User: The target is an EF-hand domain-containing protein from Streptomyces: MSLSDYQQKIADRFHTFDQDGDGAVSVADFEGLAQSVLREYALAPTTPKGKALISAARKFGQDLVALADANGDGEVDQEEFVNAASTRLRNNPEGLTKLVRPWATAVLAVADADGDGQVTVAEWARMLRAMRATPERAQAKAEAIDADGDGTVSVDEVLATIVAFYTTDEPAHEFAAAR

The starting minibinder is: GSSSSDDKLKAYLAPFIRIGYLLLNSGDDDDDDFGFASGYSKEEKKEIAQDFIEMLKEVLRENGIDPDEFDFEEFFKDDPDLLDAYKYLEKLAQ

Computed backbone of the complex, before any changes:
């Protein structure tokens, strides 16, 4: 079966979640992403930022599995993921925002090197590289998400980009947000 | 006078309060949910709330502040949404 352009974009995103390449995504894959990010930041998982990121990753994974796991085995394959995105996420930006906000908030807390509540474009570019989201273009993508050009990246800017990715037919390269 | 160290501490503490609140308040009575059936049990909510309260205490200790002497209500009085989120976590952690 050939995929639509939207479905192909979503299928490609699925493969970024499938850390071990076994064709299935579980809560453990999202926890693994969080731990990989913490290693890039030299943060132990037992620190407050580490615990918060792992907790947010676990909840995101649990919610996604609950949404997409049609056969109830605790794993989501590509077909299940694409189907859930197409039928449950594409036309529900508010629900998608709620699904992603805890994760986005936790990621920005890690990216905020100074702890001053502001994430610079450079700090967000570093986070995009840590999540292995378009590493060659991380700086340019971080600059694009800064909609008002003030040199910082907000939770709402990150959320808007993620929501647009799942709710429009625009190609993946138009979106600066990780995952 | 103005205290830039207080502003920095608020910015550092706030994400933990917000994340804890978002995780625990996401599955209860949501009109727009997708059937996010991963809502937590009462016991799970208590454990998670306790974890986030302990994260706040750890941040305070890292900043040289005794958590037993820190008045969250006074510190966050000018941000009622954040204060309400903190109180929500405290209640669940009991």
């Amino acid at each position: 079966m050939s995929l639509s352009d939207y479905q192909q974009k979503i299928a490609d995103r699925f493969h970024t979640f499938d850390q071990d390449g076994d064709g299935a995504v579980s809560v453990a894959d999202f926890e693994g992403l969080a731990q990989s990010v913490l290693r890039e930041y030299a943060l132990a998982p037992t620190t407050p930022k580490g615990k918060a990121l792992i907790s947010a990753a676990r909840k995101f994974g649990q919610d996604l599995v609950a949404l997409a796991d049609a056969n109830g085995d605790g794993e989501v394959d590509q077909e299940e993921f694409v189907n859930a995105a197409s039928t449950r996420l594409r036309n529900n930006p508010e629900g998608l925002t709620k699904l992603v906000r805890p994760w986005a908030t936790a990621v920005l807390a890690v990216a905020d090197a100074d702890g001053d509540g502001q994430v610079t474009v450079a700090e967000w570019a570093r986070m995009l590289r840590a999540m292995r989201a378009t590493p060659e273009r991380a700086q340019a993508k971080a600059e694009a998400i800064d909609a008002d050009g003030d040199g910082t990246v907000s939770v709402d800017e990150v959320l808007a980009t993620i929501v647009a990715f799942y709710t429009t037919d625009e190609p993946a390269h138009e979106f600066a947000a990780a995952r | 006078g103005s205290s830039s160290s207080d502003d920095k501490l608020k910015a550092y503490l706030a994400p933990f309060i917000r994340i804890g609140y978002l995780l625990l308040n996401s599955g209860d009575d949501d009109d727009d949910d997708f059937g996010f059936a991963s809502g937590y049990s009462k016991e799970e909510k208590k454990e998670i709330a306790q974890d986030f309260i302990e994260m706040l205490k750890e941040v305070l200790r890292e900043n040289g502040i005794d958590p037993d002497e820190f008045d969250f209500e006074e510190f966050f009085k000018d941000d009622p949404d954040l204060l309400d989120a903190y109180k929500y976590l405290e209640k669940l952690a009991q």

Where do they meet?

Advisor: The structures and binding effects here are inferred by computation, not observed. The binder's first helix lies against the target's Pro48 to Lys59, Arg101 to Ala109, and the loop at Gly115 and Asp116. A binder loop carrying Phe34 and Phe36 reaches the target's Leu67 and Leu99, while the binder's second helix covers the target's Pro48 to Ser55.

User: Each step mutates the baseline, the best binder so far. Do F34V, F52H and E62D give the target a stronger partner?

Advisor: No, a far weaker one is predicted, with no reliable placement on the target. The binder's Phe34 rests against target Leu67 and Leu89, and its Phe52 against target Ala52 and Ser55. Shrinking one and making the other polar plausibly costs nonpolar packing. The binder's Glu62 only grazes the target.

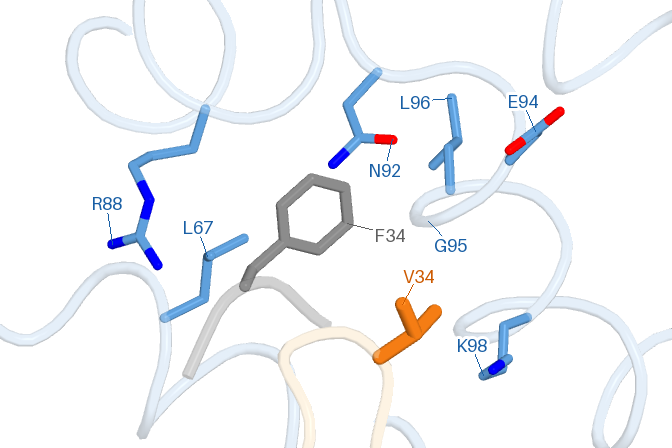
F34V, overlaid on the earlier pose near target Leu67 and Asn92, with the old side chain gray, the new one orange and target residues blue. These views use one predicted model apiece and draw its polar contacts as dashes; some don't hold up in repeat predictions, and the text doesn't count them.

User: Does binding get worse or better with K8H, A37S and E62L?

Advisor: Most likely neither. The binder's His8 settles against target Asp116, but its Ser37 and Leu62 make little or no contact. Its Glu58 loses a salt bridge to target Lys51, apparently at little net cost. The baseline stays.

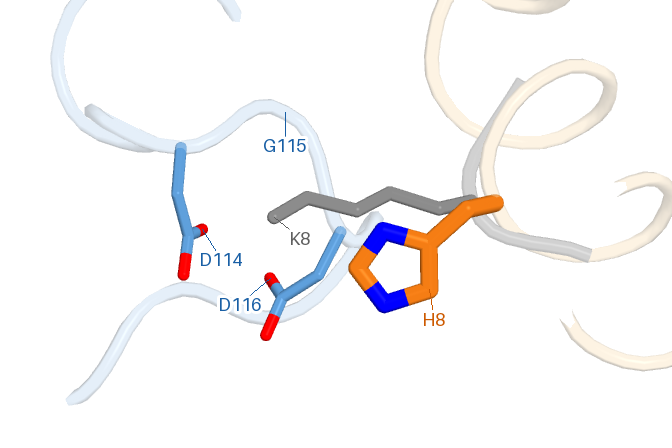
K8H beside target Asp114, Gly115 and Asp116.

User: Is binding preserved, improved or reduced after L23E, S26L and A37F?

Advisor: Improved, the prediction says, and all three enter the baseline. On the first helix, Glu23 keeps leucine's packing against target Ser55 and Lys59 and adds hydrogen bonds to Ser55 and the Ala56 backbone. The binder's Leu26 swaps a hydrogen bond to that lysine for packing. In the loop, Phe37 reaches target Asp63, Lys98 and Leu99, where alanine hardly touched anything. These gains seem to outweigh the binder's Phe34 leaving target Leu67 and Leu89, though no single mutation can take the credit.

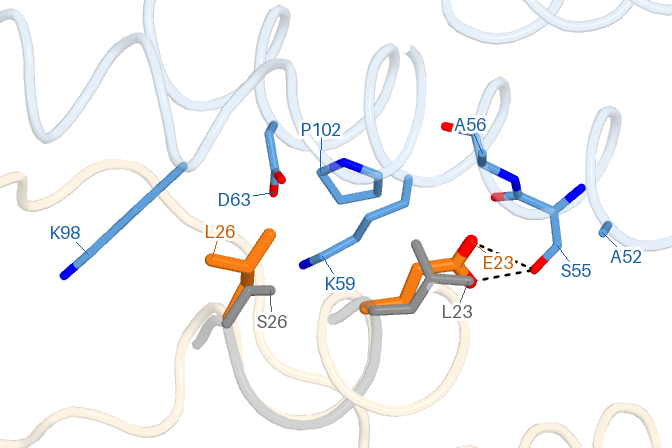
L23E and S26L near target Ser55, Ala56 and Lys59.

User: Do Y12F, F52V and M55R damage the interface?

Advisor: Yes, binding likely suffers badly, and no dependable pose emerges. The binder's Met55 lies on target Pro48, Lys51 and Ala52, so arginine would bring positive charge beside a lysine. Valine at binder position 52 may fall short of target Ser55, while Y12F removes a hydroxyl from a ring touching target Lys49.

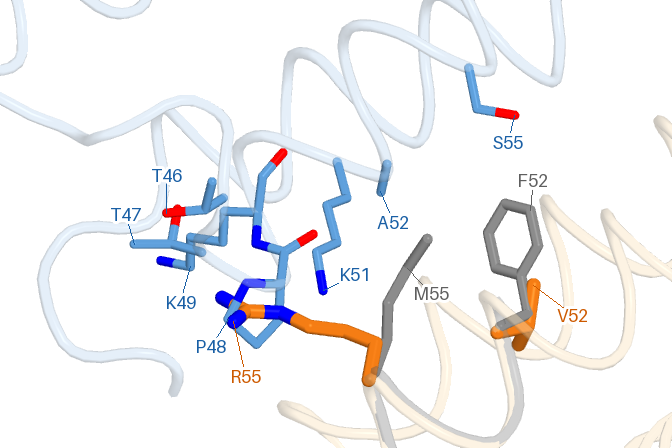
M55R and F52V, overlaid on the earlier pose near target Pro48, Lys51 and Ser55.

User: Do F16Y, L22A, L26I and E58A make a stronger partner than the baseline?

Advisor: No, an equivalent one is expected, so none is kept. The binder's Tyr16 retains the ring's packing and adds a hydrogen bond to the backbone of target Lys49. Its Ala22 still meets target Arg101 and Pro102. Binder Ile26 makes only glancing contact, and Ala58 gives up the salt bridge, so gains and losses may cancel.

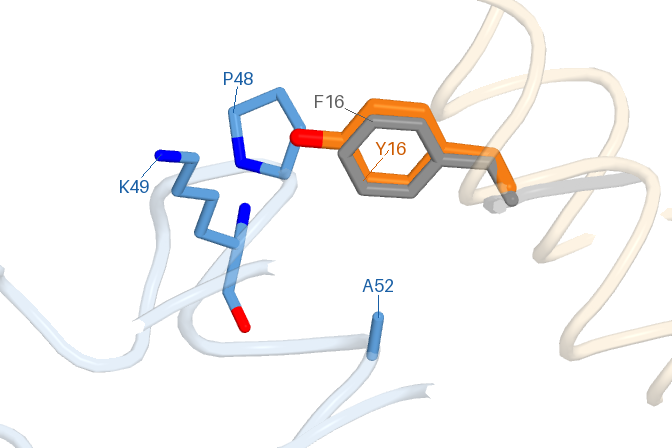
F16Y beside target Pro48, Lys49 and Ala52.

User: Is binding worse or better with I19V, L22V, F36Y and E58R?

Advisor: Much worse, most likely, with the binder's position left uncertain. Valine trims the binder's Ile19 where it meets target Thr105 and Ala106, and also shortens its Leu22. F36Y adds a hydroxyl near target Leu67, and E58R puts a like charge opposite target Lys51. Any of these could contribute.

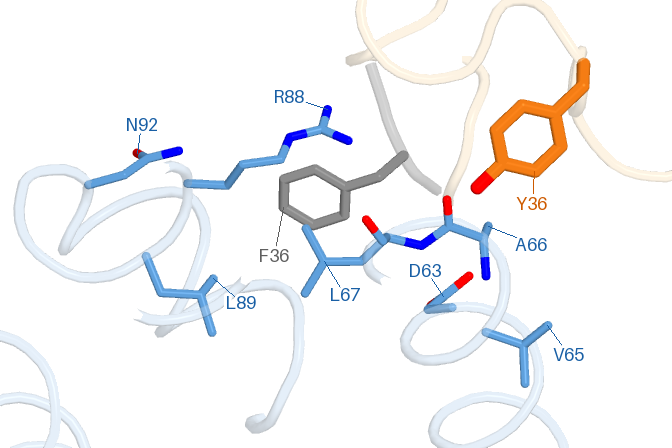
F36Y, overlaid on the earlier pose near target Leu67 and Arg88.

User: Do I19F, F37Q, S38R and M55Y leave binding preserved, improved or reduced?

Advisor: Sharply reduced in the prediction, which finds no convincing pose. Rings at binder positions 19 and 55 may crowd surfaces that suit aliphatic side chains. F37Q removes the ring against target Leu99, and S38R places a long cation near target Lys59.

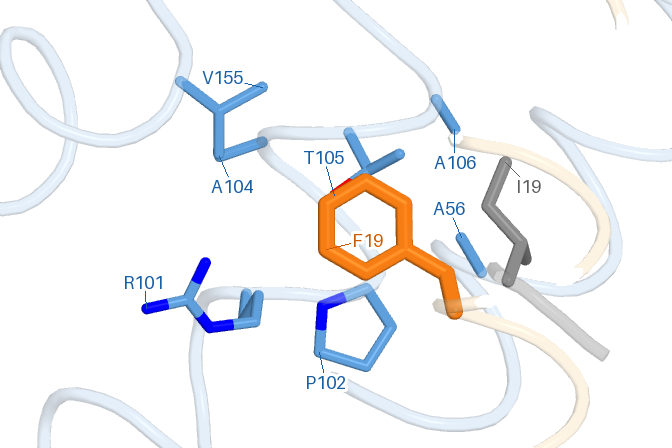
I19F, overlaid on the earlier pose near target Thr105 and Ala106.

User: Would I19L, L22A, E23L and M55F harm the interface?

Advisor: Yes, binding likely suffers greatly. The binder's Leu23 cannot make glutamate's hydrogen bonds to target Ser55 and Ala56. Its Phe55 keeps only Pro48 of methionine's target partners, and its Ala22 merely brushes target Pro102. Binder Leu19 still packs, even reaching target Ala52, so the damage may be spread across the interface.

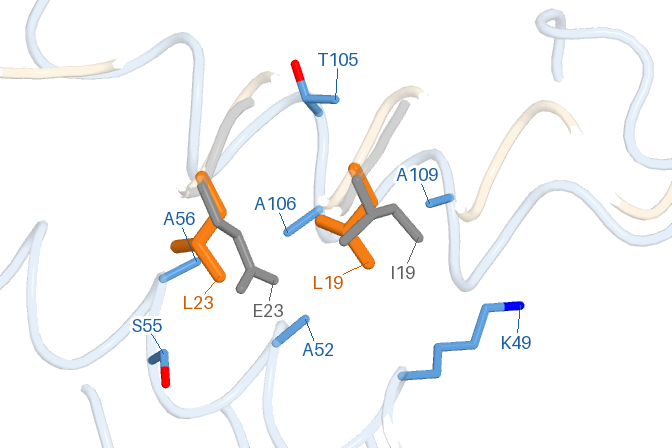
E23L and I19L near target Ser55, Ala56 and Thr105, with the old binder overlaid on the new pose.

User: Does the target get a stronger partner from F16Y, E23Q, S38T and M55I?

Advisor: No, a weaker one is predicted. The binder's Gln23 still bonds to target Ser55 but loses the Ala56 backbone bond, and has no negative charge to offer Lys59. Binder Tyr16 loses target Lys49, and binder Ile55 loses target Ala52. New hydrogen bonds from the binder's Thr38 to target Lys59 and Asp63 apparently do not compensate.

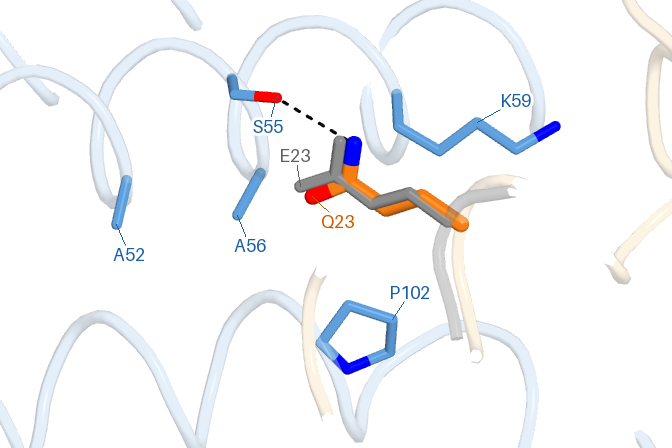
E23Q near target Ser55, Ala56 and Lys59.

User: Do I19F, F37W, E58S and V59T make binding worse or better?

Advisor: Far worse, most likely, and the pose is unreliable. Binder position 19 again takes a ring, position 37 grows bulkier, and two second-helix residues touching target Pro48 become small and polar. Every set that alters the binder's Ile19 has fared badly, suggesting a close fit, though it never changes alone.

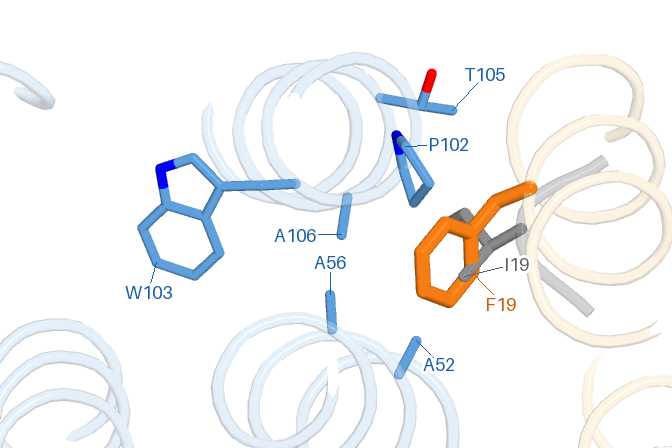
I19F near target Pro102, Thr105 and Ala106.

User: With K8N, E23K, E58G and V59P, is binding preserved, improved or reduced?

Advisor: Heavily reduced, by prediction, with no trustworthy placement. E23K reverses the charge next to target Lys59. Glycine and proline tend to destabilize helices, here the one covering target Pro48. K8N shortens a side chain that bonds to the backbone of target Asp114.

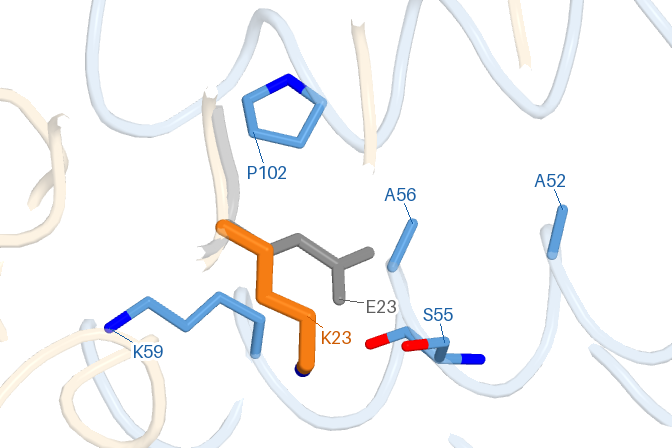
E23K, overlaid on the earlier pose near target Ser55 and Lys59.

User: Do K8N, F16V, F36E and E62L damage the interface?

Advisor: Yes, binding likely suffers severely. Binder positions 8, 16 and 36 all lose steady contact. Valine probably cannot span the target's Pro48, Lys49 and Ala52 as a ring does, and glutamate is a poor match for its Leu67. The binder gains Leu62 packing on target Pro48 and an Asp29 salt bridge to target Lys98, seemingly too little in return.

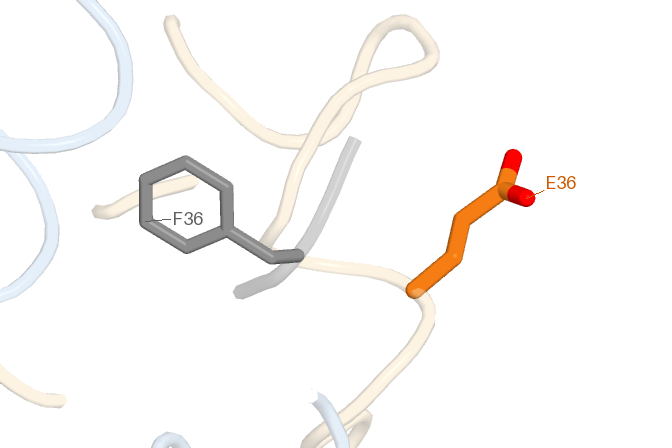
F36E, with the old binder overlaid on the new pose and no target residue near enough to draw.

User: Do L22F, F37Q and E58W yield a stronger partner?

Advisor: No, an equivalent one is predicted, and the baseline stands. The binder's Phe22 keeps leucine's contacts, and its Trp58 trades the salt bridge for packing along target Thr46 to Pro48. Binder Gln37 loses contact, but Phe34 returns to target Leu67 and Leu89, perhaps compensating. F37Q alone is therefore unlikely to explain the earlier large drop that included it.

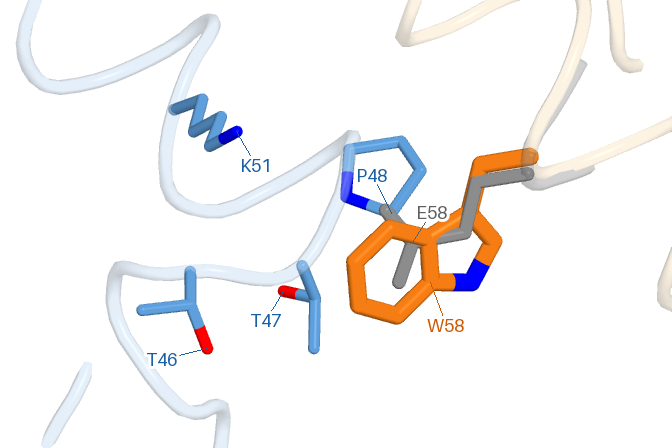
E58W near target Thr46, Thr47, Pro48 and Lys51.

User: Does binding get worse or better with Y12Q, D32N, S38V and M55I?

Advisor: Better, most likely, and all four join the baseline. In the loop, Val38 keeps serine's backbone hydrogen bonds to target Lys59 and Asp63 and adds packing on Gln62. The binder's Glu62 now rests on target Pro48. However, its Gln12 and Ile55 each lose a contact, and its Asn32 has no steady partner, so the contacts only partly explain the gain. M55I also appears in a weaker variant, so its own contribution is unclear.

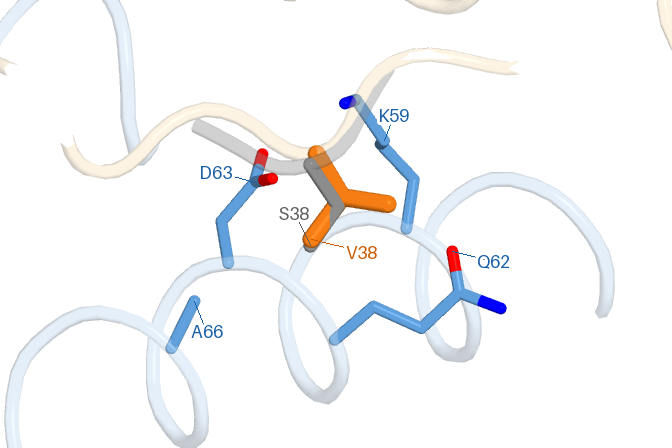
S38V near target Lys59, Gln62 and Asp63.

User: Is binding preserved, improved or reduced following S4P, F16Y and E69K?

Advisor: Preserved, as modelled, so the baseline is unchanged. Binder positions 4 and 69 have no steady target contact before or after. The binder's Tyr16 packs just as phenylalanine does, while its Pro15 slips off target Ala109 without evident cost.

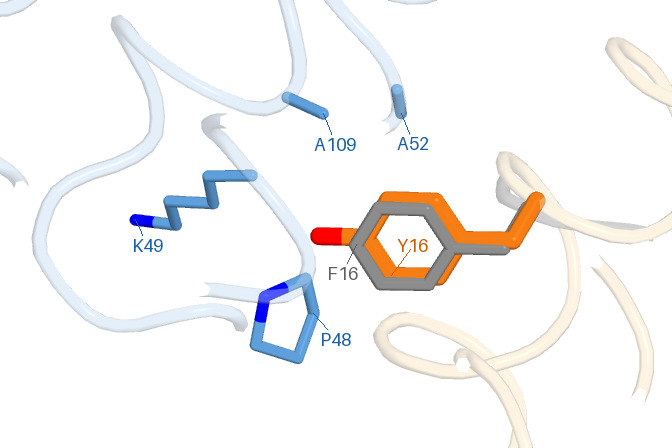
F16Y near target Pro48, Lys49, Ala52 and Ala109.

User: Which design comes out best?

Advisor: The one carrying Y12Q, L23E, S26L, D32N, A37F, S38V and M55I, with a confidently modelled interface and better predicted binding than the start: GSSSSDDKLKAQLAPFIRIGYLELNLGDDDDNDFGFFVGYSKEEKKEIAQDFIEILKEVLRENGIDPDEFDFEEFFKDDPDLLDAYKYLEKLAQ

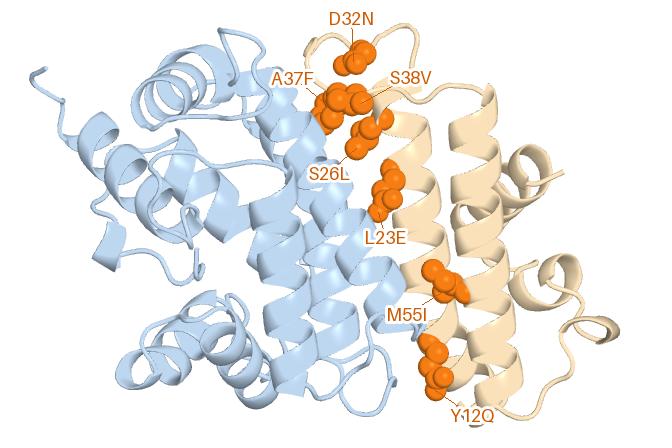
The final complex, with the target pale blue, the binder pale orange and side chains that differ from the start as orange spheres.

User: What does this target want from a binder?

Advisor: The predictions favor nonpolar packing with a few well-placed hydrogen bonds, though grouped mutations make each preference an inference. On the binder's first helix, they favor an aromatic ring at 16 against target Pro48 to Ala52, isoleucine at 19 against target Thr105 and Ala106, and glutamate at 23 beside target Ser55 and Lys59.

In the binder's loop, they favor phenylalanines at 34 and 36, near target Gly95 and Leu67 respectively, and valine at 38, whose backbone bonds to target Lys59 and Asp63. Phenylalanine at 37 adds packing but appears replaceable. On the second helix, they favor phenylalanine at 52, methionine or isoleucine at 55, and valine at 59, covering target Pro48 to Ser55.

Binder positions 22 and 58 look more forgiving. The predictions argue against shrinking the rings at 16, 34 and 52, adding rings at 19 or 55, breaking the second helix, or placing positive charge opposite the target's Lys51 and Lys59.